Designing a nanobody against an ASCH domain-containing protein

The target is an ASCH domain-containing protein from Alphaproteobacteria: MPAPRDALEHFAFGDSPATADALLALVLQGKKTATCWAASQGLKGSAPNARYVVLDGAGAPRAVIESTELVQRRFDEVPADFAAEEGEGDLSRAHWAAVHEDCFTREGTFAPDMALWCERFRLVEIIGEGADQ

The starting nanobody, numbered sequentially along its chain: QVQLQESGGGLVQPGGSLRLSCAASGFTGYTLVESWVRQAPGEGREWVSRISGGGSSIYYADSVKGRFTIARDNVKNTLYLLMDSLKSDDTAVYYCARLVYTGSGPFGSTYWGQGTQVTVSS

A model of the two together, with the target as the first chain:
């Protein structure tokens, strides 16, 4: 019979193994409780109250999170509290905007008024080292 | 256009063996992990095995550990699942899945194949 984690959708934060590790560390420290992506990409399997296994940059499961809010916002209307909840840098909206503008520009989707799916989540479980082989 | 195609399923007796294949095409991004996922009738999905894109990390579910082997051929861009000592409980549709960073957002996307049926019965 499948274990609960084996039934959950798996994903990794970021756009590289290094950023996957860095963003995961923020989740494990309790600093990151939100994420966003270009709405043009669709919901990517996200739904309110859904749970996900978060992978590190080597593809190993390290956490289970649960979506608590999923709303669409314009990039230029993302509020400062959401930006701080993404947990990056000095937690300012200005830092959040610079990092995310760079990311969305690399993928060709950036516009100041682009629509984003903005998701809040809570950490449900930390998966220790050695739980994955 | 990206595609994952599974093959190698079939009917096999308990104790038998099968090798599943998953041919991948059209992927341009970085592959973080490739997986085999199974779903029996009326059941949820079970991630039975994963291999990292670099091959350095391999995972098996407890239900298959010691009986199943995941392997990848980078030249053919094909993922394999070698299944030995099959039991009736292994009966399921087996899907391959690939988590890929495509540059289309702040996290990767999972792509799924269409599945191949494995039936273990006497």
């Amino acid at each position: 019979m499948p274990a609960p984690r084996d039934a959950l959708e798996h994903f990794a934060f970021g756009d590289s193994p290094a950023t996957a590790d860095a963003l995961l560390a923020l989740v494990l420290q309790g600093k990151k409780t939100a994420t966003c992506w270009a709405a043009s990409q669709g919901l990517k399997g996200s739904a309110p109250n859904a749970r996900y296994v978060v992978l590190d940059g080597a593809g190993a499961p390290r956490a289970v999170i649960e979506s608590t809010e999923l709303v669409q916002r314009r990039f230029d209307e993302v509020p400062a509290d959401f930006a701080a909840e993404e947990g990056e840098g000095d937690l300012s909206r200005a830092h959040w905007a610079a990092v995310h503008e760079d990311c969305f520009t690399r993928e060709g989707t950036f516009a100041p008024d682009m629509a984003l799916w903005c998701e809040r989540f809570r950490l449900v479980e930390i998966i220790g080292e050695g739980a994955d082989q | 256009q990206v595609q994952l195609q599974e093959s190698g399923g079939g009917l096999v007796q308990p104790g038998g063996s099968l090798r599943l294949s998953c041919a991948a095409s059209g992927f341009t991004g970085y592959t973080l992990v490739e997986s085999w996922v199974r779903q029996a009738p009326g059941e949820g999905r079970e991630w039975v095995s994963r291999i990292s894109g670099g091959g350095s990390s391999i995972y098996y579910a407890d239900s298959v550990k010691g009986r199943f082997t995941i392997a990848r051929d980078n030249v053919k861009n094909t993922l394999y699942l070698l299944m030995d000592s099959l039991k009736s409980d292994d009966t399921a549709v087996y899907y391959c899945a690939r988590l890929v960073y495509t540059g289309s957002g702040p996290f990767g996307s999972t792509y799924w194949g269409q599945g191949t049926q494995v039936t273990v019965s006497s």

Every structure here is computed, and every verdict on binding comes from a prediction rather than a measurement.

What does S57Y, in the binder's CDR2, do to the starting design? It brings a predicted gain and becomes the baseline, the design on which further changes are made. Ser57 has no consistent partner, whereas Tyr57 rests against the target's Ala60 and Pro61. The ring probably reaches a nonpolar patch that serine is too short to cover, outweighing the loss of packing between binder Trp47 and target His10.

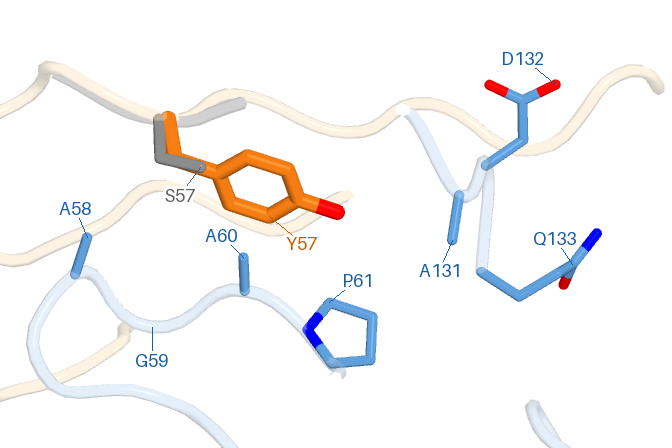
S57Y beside target Ala60 and Pro61, with the old side chain gray, the new one orange and target residues blue. In every panel, a dashed line is a polar contact in that particular model; only those that persist from model to model count as bonds in the text.

How does F107S, in CDR3, fare? Predicted binding is about the same, and the baseline keeps Phe107. Phenylalanine lies against target Phe11, Phe13, Trp37 and Lys44, while serine hydrogen-bonds to Lys44. The polar contact may make up for the lost packing, or the ring may contribute less than its aromatic surroundings suggest.

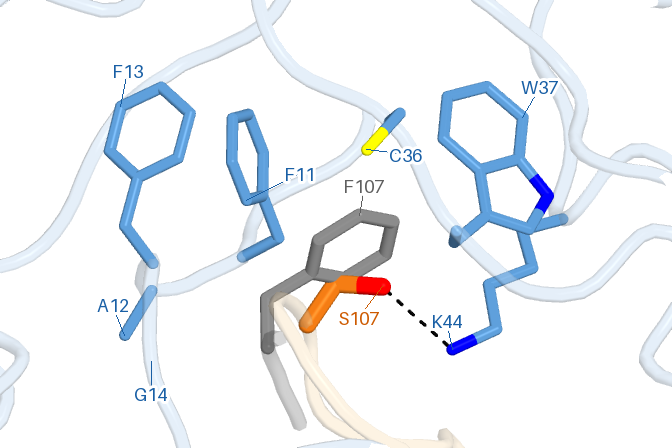
F107S with target Phe11, Phe13, Trp37 and Lys44.

What happens when Y57E in CDR2 is paired with Y101R in CDR3? The pair is predicted to bind worse and is dropped. In the baseline, Tyr57 covers target Ala60 and Pro61, and Tyr101 lies along the target loop from Gly14 to Pro17. The variant cannot be placed reliably, so its contacts are unknown. Charged side chains may be poor substitutes at these packing sites, but neither change can be blamed alone.

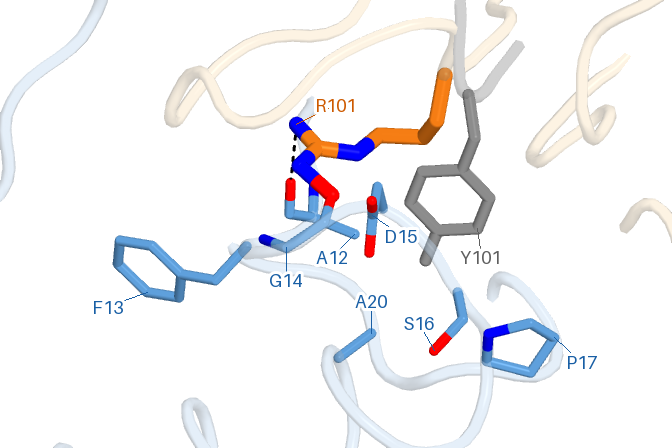
Y101R beside the target loop from Gly14 to Pro17.

And if Y57L and Y59N are made together in CDR2? This step is a predicted loss, so the baseline stands. It removes the ring of Tyr57 from target Ala60 and Pro61, and that of Tyr59 from target Asp132 and Gln133. Smaller side chains plausibly cover less of this surface, though there is no trustworthy model of the new complex to show it.

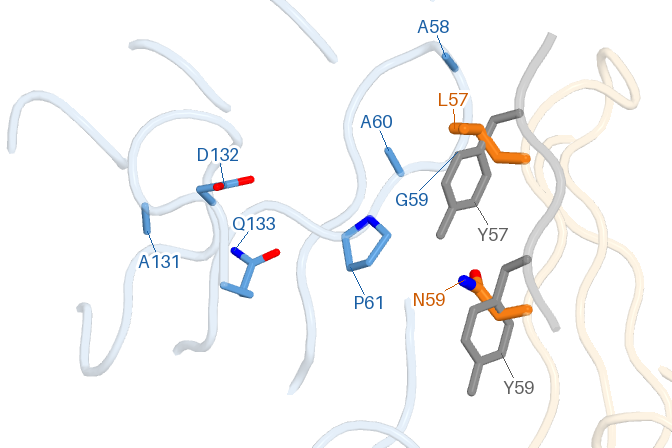
Y57L and Y59N with target Ala60, Pro61, Asp132 and Gln133.

What comes of S52F, also in CDR2? The design is predicted to bind worse, and Ser52 stays. The serine only grazes target Ala58, and the variant's position on the target is uncertain. A bulky ring may crowd that target loop, since a light contact does not necessarily mean spare room.

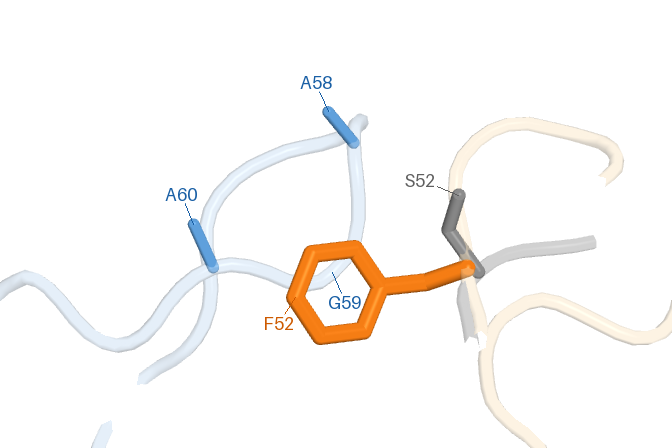
S52F near target Ala58, Gly59 and Ala60, with the variant laid onto the earlier design's pose.

How does the design respond to Y30D in CDR1? The prediction hardly moves, and the change is not kept. Tyr30 leans on target Pro17, while aspartate finds no lasting contact. That piece of packing therefore seems dispensable.

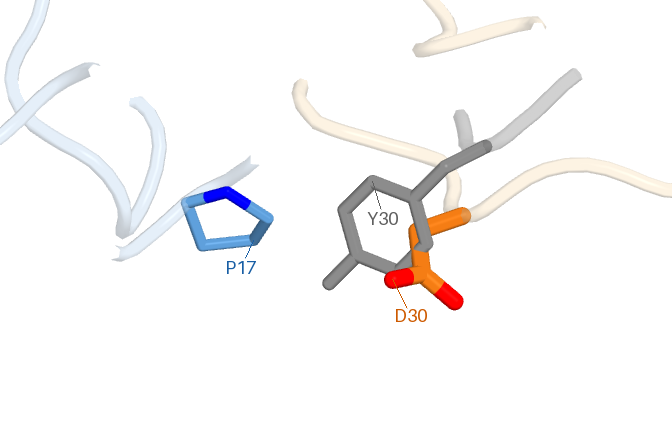
Y30D beside target Pro17.

What follows from L99D and Y101S, both in CDR3? A large predicted loss follows, leaving the baseline as it is. Leu99 sits against target Phe11, and Tyr101 against target Gly14 to Pro17, but no dependable arrangement emerges for their replacements. Burying a carboxylate beside a phenyl ring is generally costly, and serine offers little surface for packing. Either or both could account for the result.

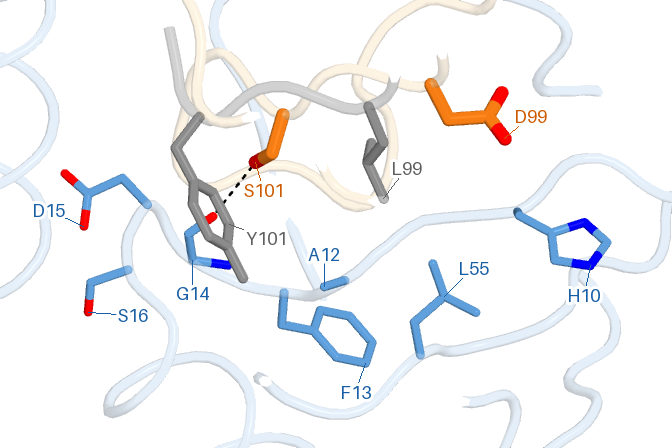
L99D and Y101S with target His10, Ala12 to Ser16, and Leu55.

What about G105S with F107V in the same loop? There is no clear predicted gain or loss, so neither is adopted. Gly105 only brushes the target, whereas Ser105 hydrogen-bonds to its Gln41 and Lys44. Val107 retains the packing against target Phe11, Trp37 and Lys44 but gives up Phe13, and the backbones of binder Val107 and Gly108 both bond to Lys44. Added hydrogen bonds need not pay off, perhaps because they replace bonds to water.

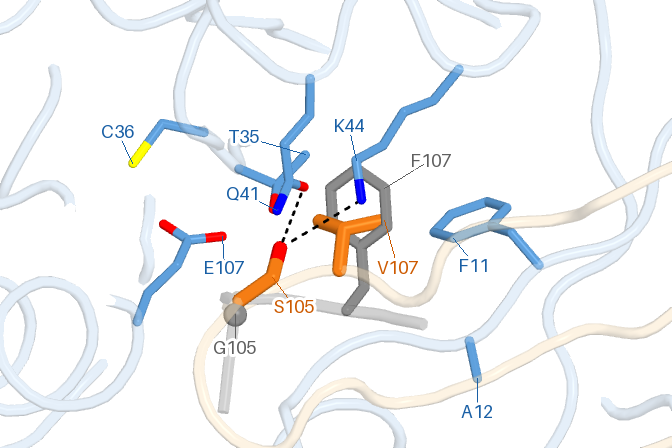
G105S and F107V with target Phe11, Gln41, Lys44 and Glu107.

How do Y101L and F107Q, both in CDR3, perform together? They are predicted to bind far better, and both enter the baseline. Leu101 keeps the tyrosine's contacts with target Asp15, Ser16 and Pro17, though not Gly14. Gln107 leaves target Phe11 and Phe13 but still lies against Trp37 and adds a hydrogen bond to Thr35. Its backbone and that of binder Gly108 bond to target Lys44.

Glutamine may suit this partly polar site because it can both pack and hydrogen-bond. The Lys44 bonds also appear in the previous step without a predicted gain, so they are unlikely to be the whole explanation. Neither change is tested alone, and the credit belongs to the pair.

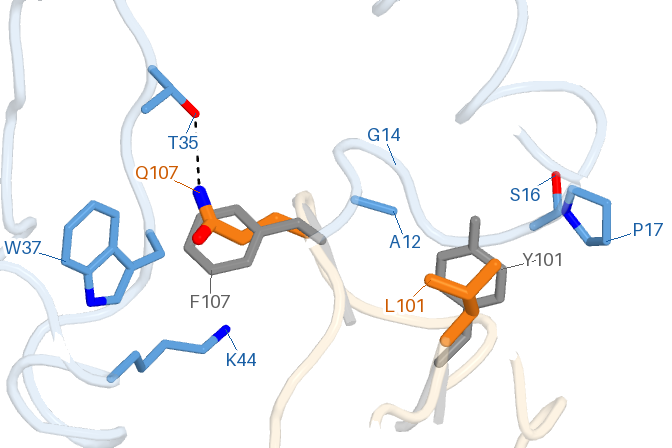
Y101L and F107Q with target Ser16, Pro17, Thr35, Trp37 and Lys44.

What is the effect of G103R in CDR3? It is a predicted loss, and glycine remains. Gly103 makes a backbone-to-backbone hydrogen bond with target Asp15, which arginine trades for glancing contacts with target Asp15, Cys103, Phe104 and Arg106. The long side chain probably keeps the loop from settling close enough to make that bond.

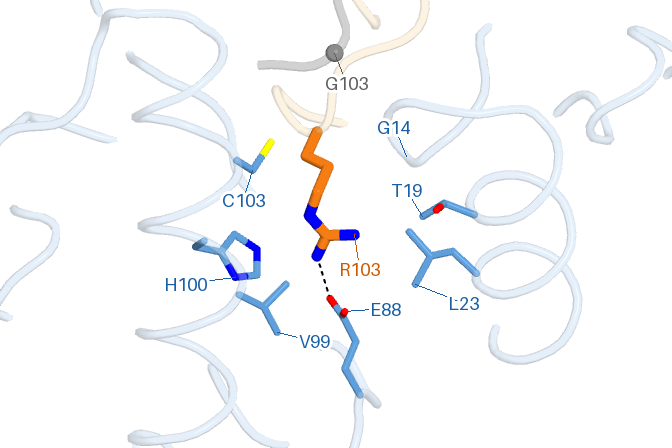
G103R near target Gly14, Glu88, His100 and Cys103, with the old binder laid onto the new pose.

Where do the CDR3 changes S104H and Q107G lead? The variant is predicted to bind worse and is set aside. Ser104 fits against the target helix at Arg106 and Glu107, which histidine merely skims. Gly107 gives up the glutamine's contacts with target Thr35 and Trp37 and its backbone bond to Lys44. Hydrogen bonds from binder Pro106 to target Gly14 and from binder Ser109 to target Lys44 also vanish, suggesting that one or both changes disturb the wider loop.

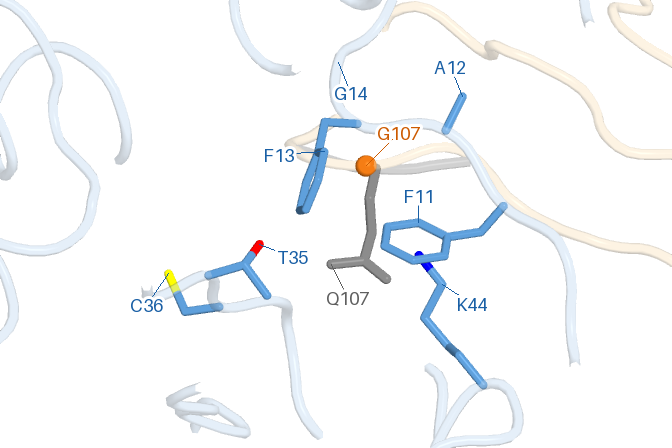
Q107G with target Ala12, Phe13, Gly14, Thr35 and Lys44.

What does V33T do in CDR1? It leaves predicted binding essentially level, so the baseline retains valine. Val33 touches target Leu55 and Gly59, and threonine keeps only Gly59, while binder Tyr57 picks up packing against target Asp132. The similar shapes of valine and threonine may explain the tolerance.

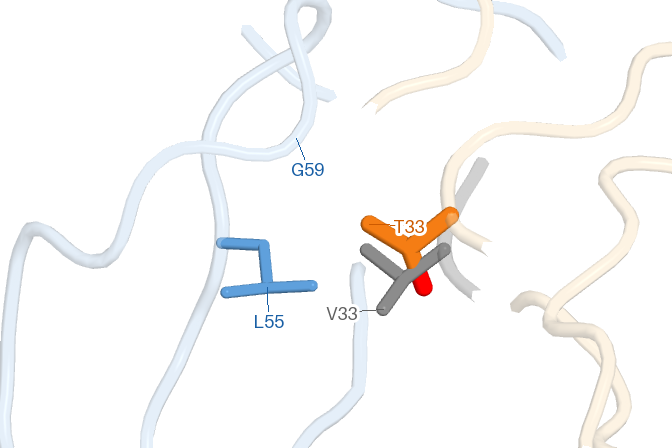
V33T with target Leu55 and Gly59.

How does S104G, in CDR3, turn out? It yields a predicted gain and joins the baseline. The serine's packing against target Arg106 and Glu107 gives way to a hydrogen bond from the Gly104 backbone to target Asp15. Alongside it, the backbone of binder Gly103 bonds to target Arg106, and binder Gly105 pairs its backbone with that of target Cys103. Glycine's small size and freedom to bend apparently let the main chain fit more closely.

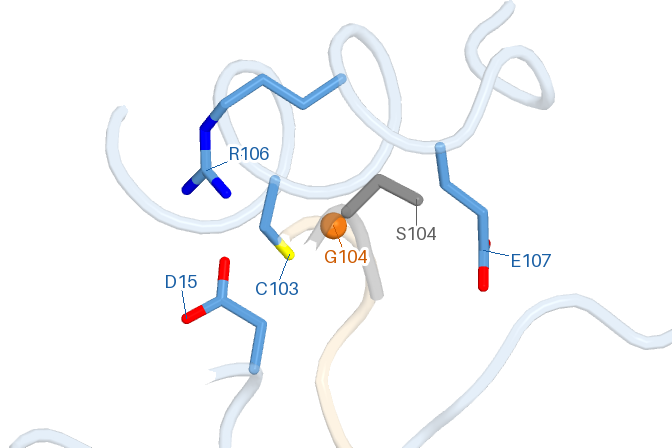
S104G with target Asp15, Cys103, Arg106 and Glu107.

What does V33T do on this new baseline? Again it makes no real predicted difference, and Val33 stays. Both side chains now contact just target Gly59, so a hydroxyl in place of a methyl seems to matter little here.

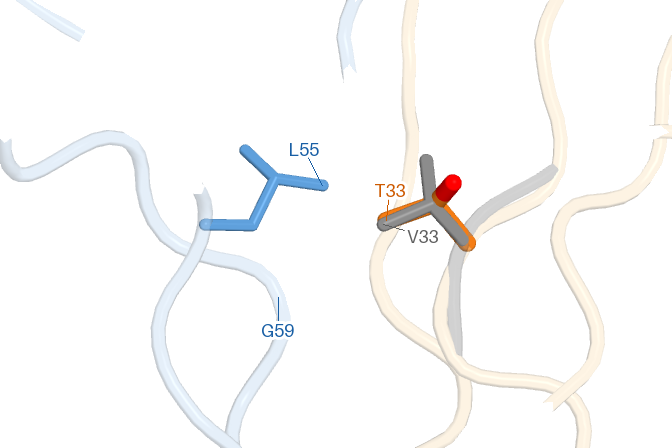
V33T beside target Leu55 and Gly59.

What results from combining G104F and G108N in CDR3? The design is predicted to bind far worse, and both glycines are retained. Phe104 meets target Cys103 but loses the backbone bond to Asp15. Asn108 hydrogen-bonds to the backbone of target Ala12 and Gly14, replacing the bonds that the Gly108 main chain makes to Ala12 and Lys44. The bonds recently gained by binder Gly103 and Gly105 disappear, as does the contact of binder Leu32 with target Ala58, although binder Pro106 gains target Thr35. Added bulk probably reshapes the loop, but each change's share is unknown.

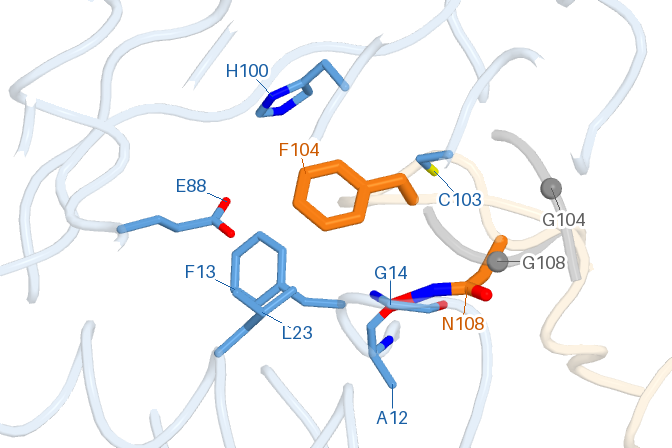
G104F and G108N near target Ala12, Gly14 and Cys103, with the old binder laid onto the new pose.

And G104H on its own? It gives a predicted loss, so the baseline is unchanged. In place of the glycine's bond to target Asp15, histidine makes only faint contacts with target Gln41, Cys103, Arg106 and Glu107. Binder Gly103 and Gly105 lose their backbone pairings with target Asp15 and Cys103, and binder Leu32 leaves target Ala58. Binder Gln107 regains its earlier bond to target Thr35, apparently too little to compensate. This supports the idea that position 104 fits best without a side chain.

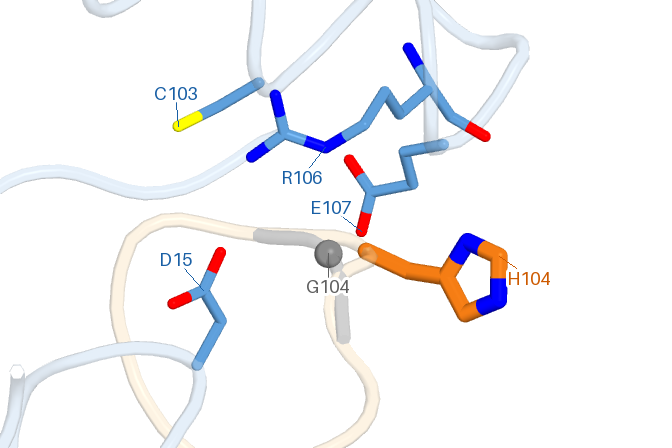
G104H with target Asp15, Cys103, Arg106 and Glu107.

How does P106F, in CDR3, compare with the baseline? It is predicted to bind worse and is not carried forward. Pro106 nestles against target Trp37, Cys103 and Phe104. Phenylalanine keeps the backbone bond to target Gly14, but its packing shifts to target Val99, His100 and Cys103, and binder Gly103 and Gly105 lose their backbone bonds to the target. Proline's compact, rigid ring may hold the turn that positions these glycines.

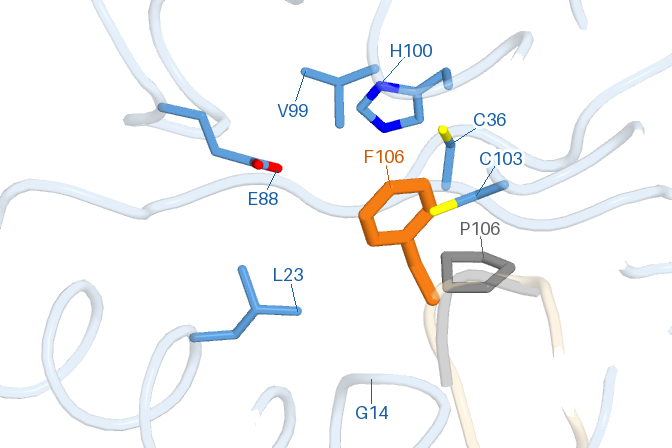
P106F with target Gly14, Val99, His100 and Cys103.

The best design overall carries S57Y, Y101L, S104G and F107Q. Its interface is modelled with confidence, and it is predicted to bind far better than the start.

Its sequence is: QVQLQESGGGLVQPGGSLRLSCAASGFTGYTLVESWVRQAPGEGREWVSRISGGGSYIYYADSVKGRFTIARDNVKNTLYLLMDSLKSDDTAVYYCARLVLTGGGPQGSTYWGQGTQVTVSS

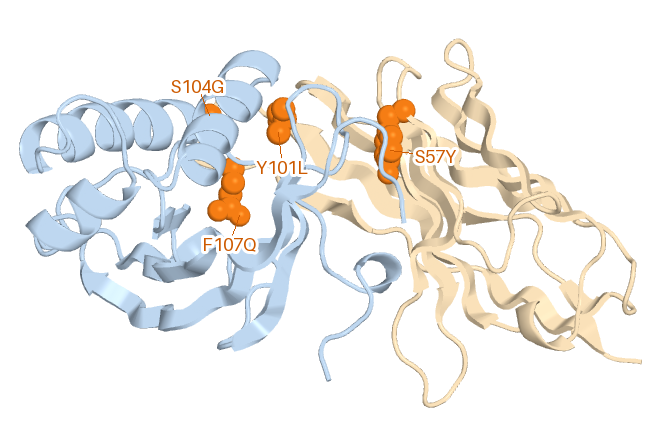
The whole final complex, with the target pale blue, the binder pale orange and the side chains that differ from the start as orange spheres.

The predictions favor a binder whose CDR3 backbone lies close against the target, hydrogen-bonding to the loop residues Ala12, Gly14, Asp15 and Lys44 and to the helix at Cys103 and Arg106. That points to glycine at binder positions 103 and 104, probably also at 108, and proline at 106. Around this turn, they favor nonpolar Leu99 against target Phe11, and the pairing of Leu101, along target Asp15 to Pro17, with polar Gln107 against target Trp37.

In CDR2, they favor tyrosine at 57 over target Ala60 and Pro61, a small residue at 52 and, less certainly, tyrosine at 59. Binder Leu32 covers target Leu55 and Gly57 to Gly59, while binder Arg45, Trp47 and Arg50 engage target Glu9, Asp6 and His10 respectively, though no step tests these positions. Binder positions 30 and 33 tolerate the polar replacements tried. The changes to avoid, by these predictions, are bulky side chains in the CDR3 turn or at 52 and, on the evidence of paired changes only, charges at the packing positions 57, 99 and 101.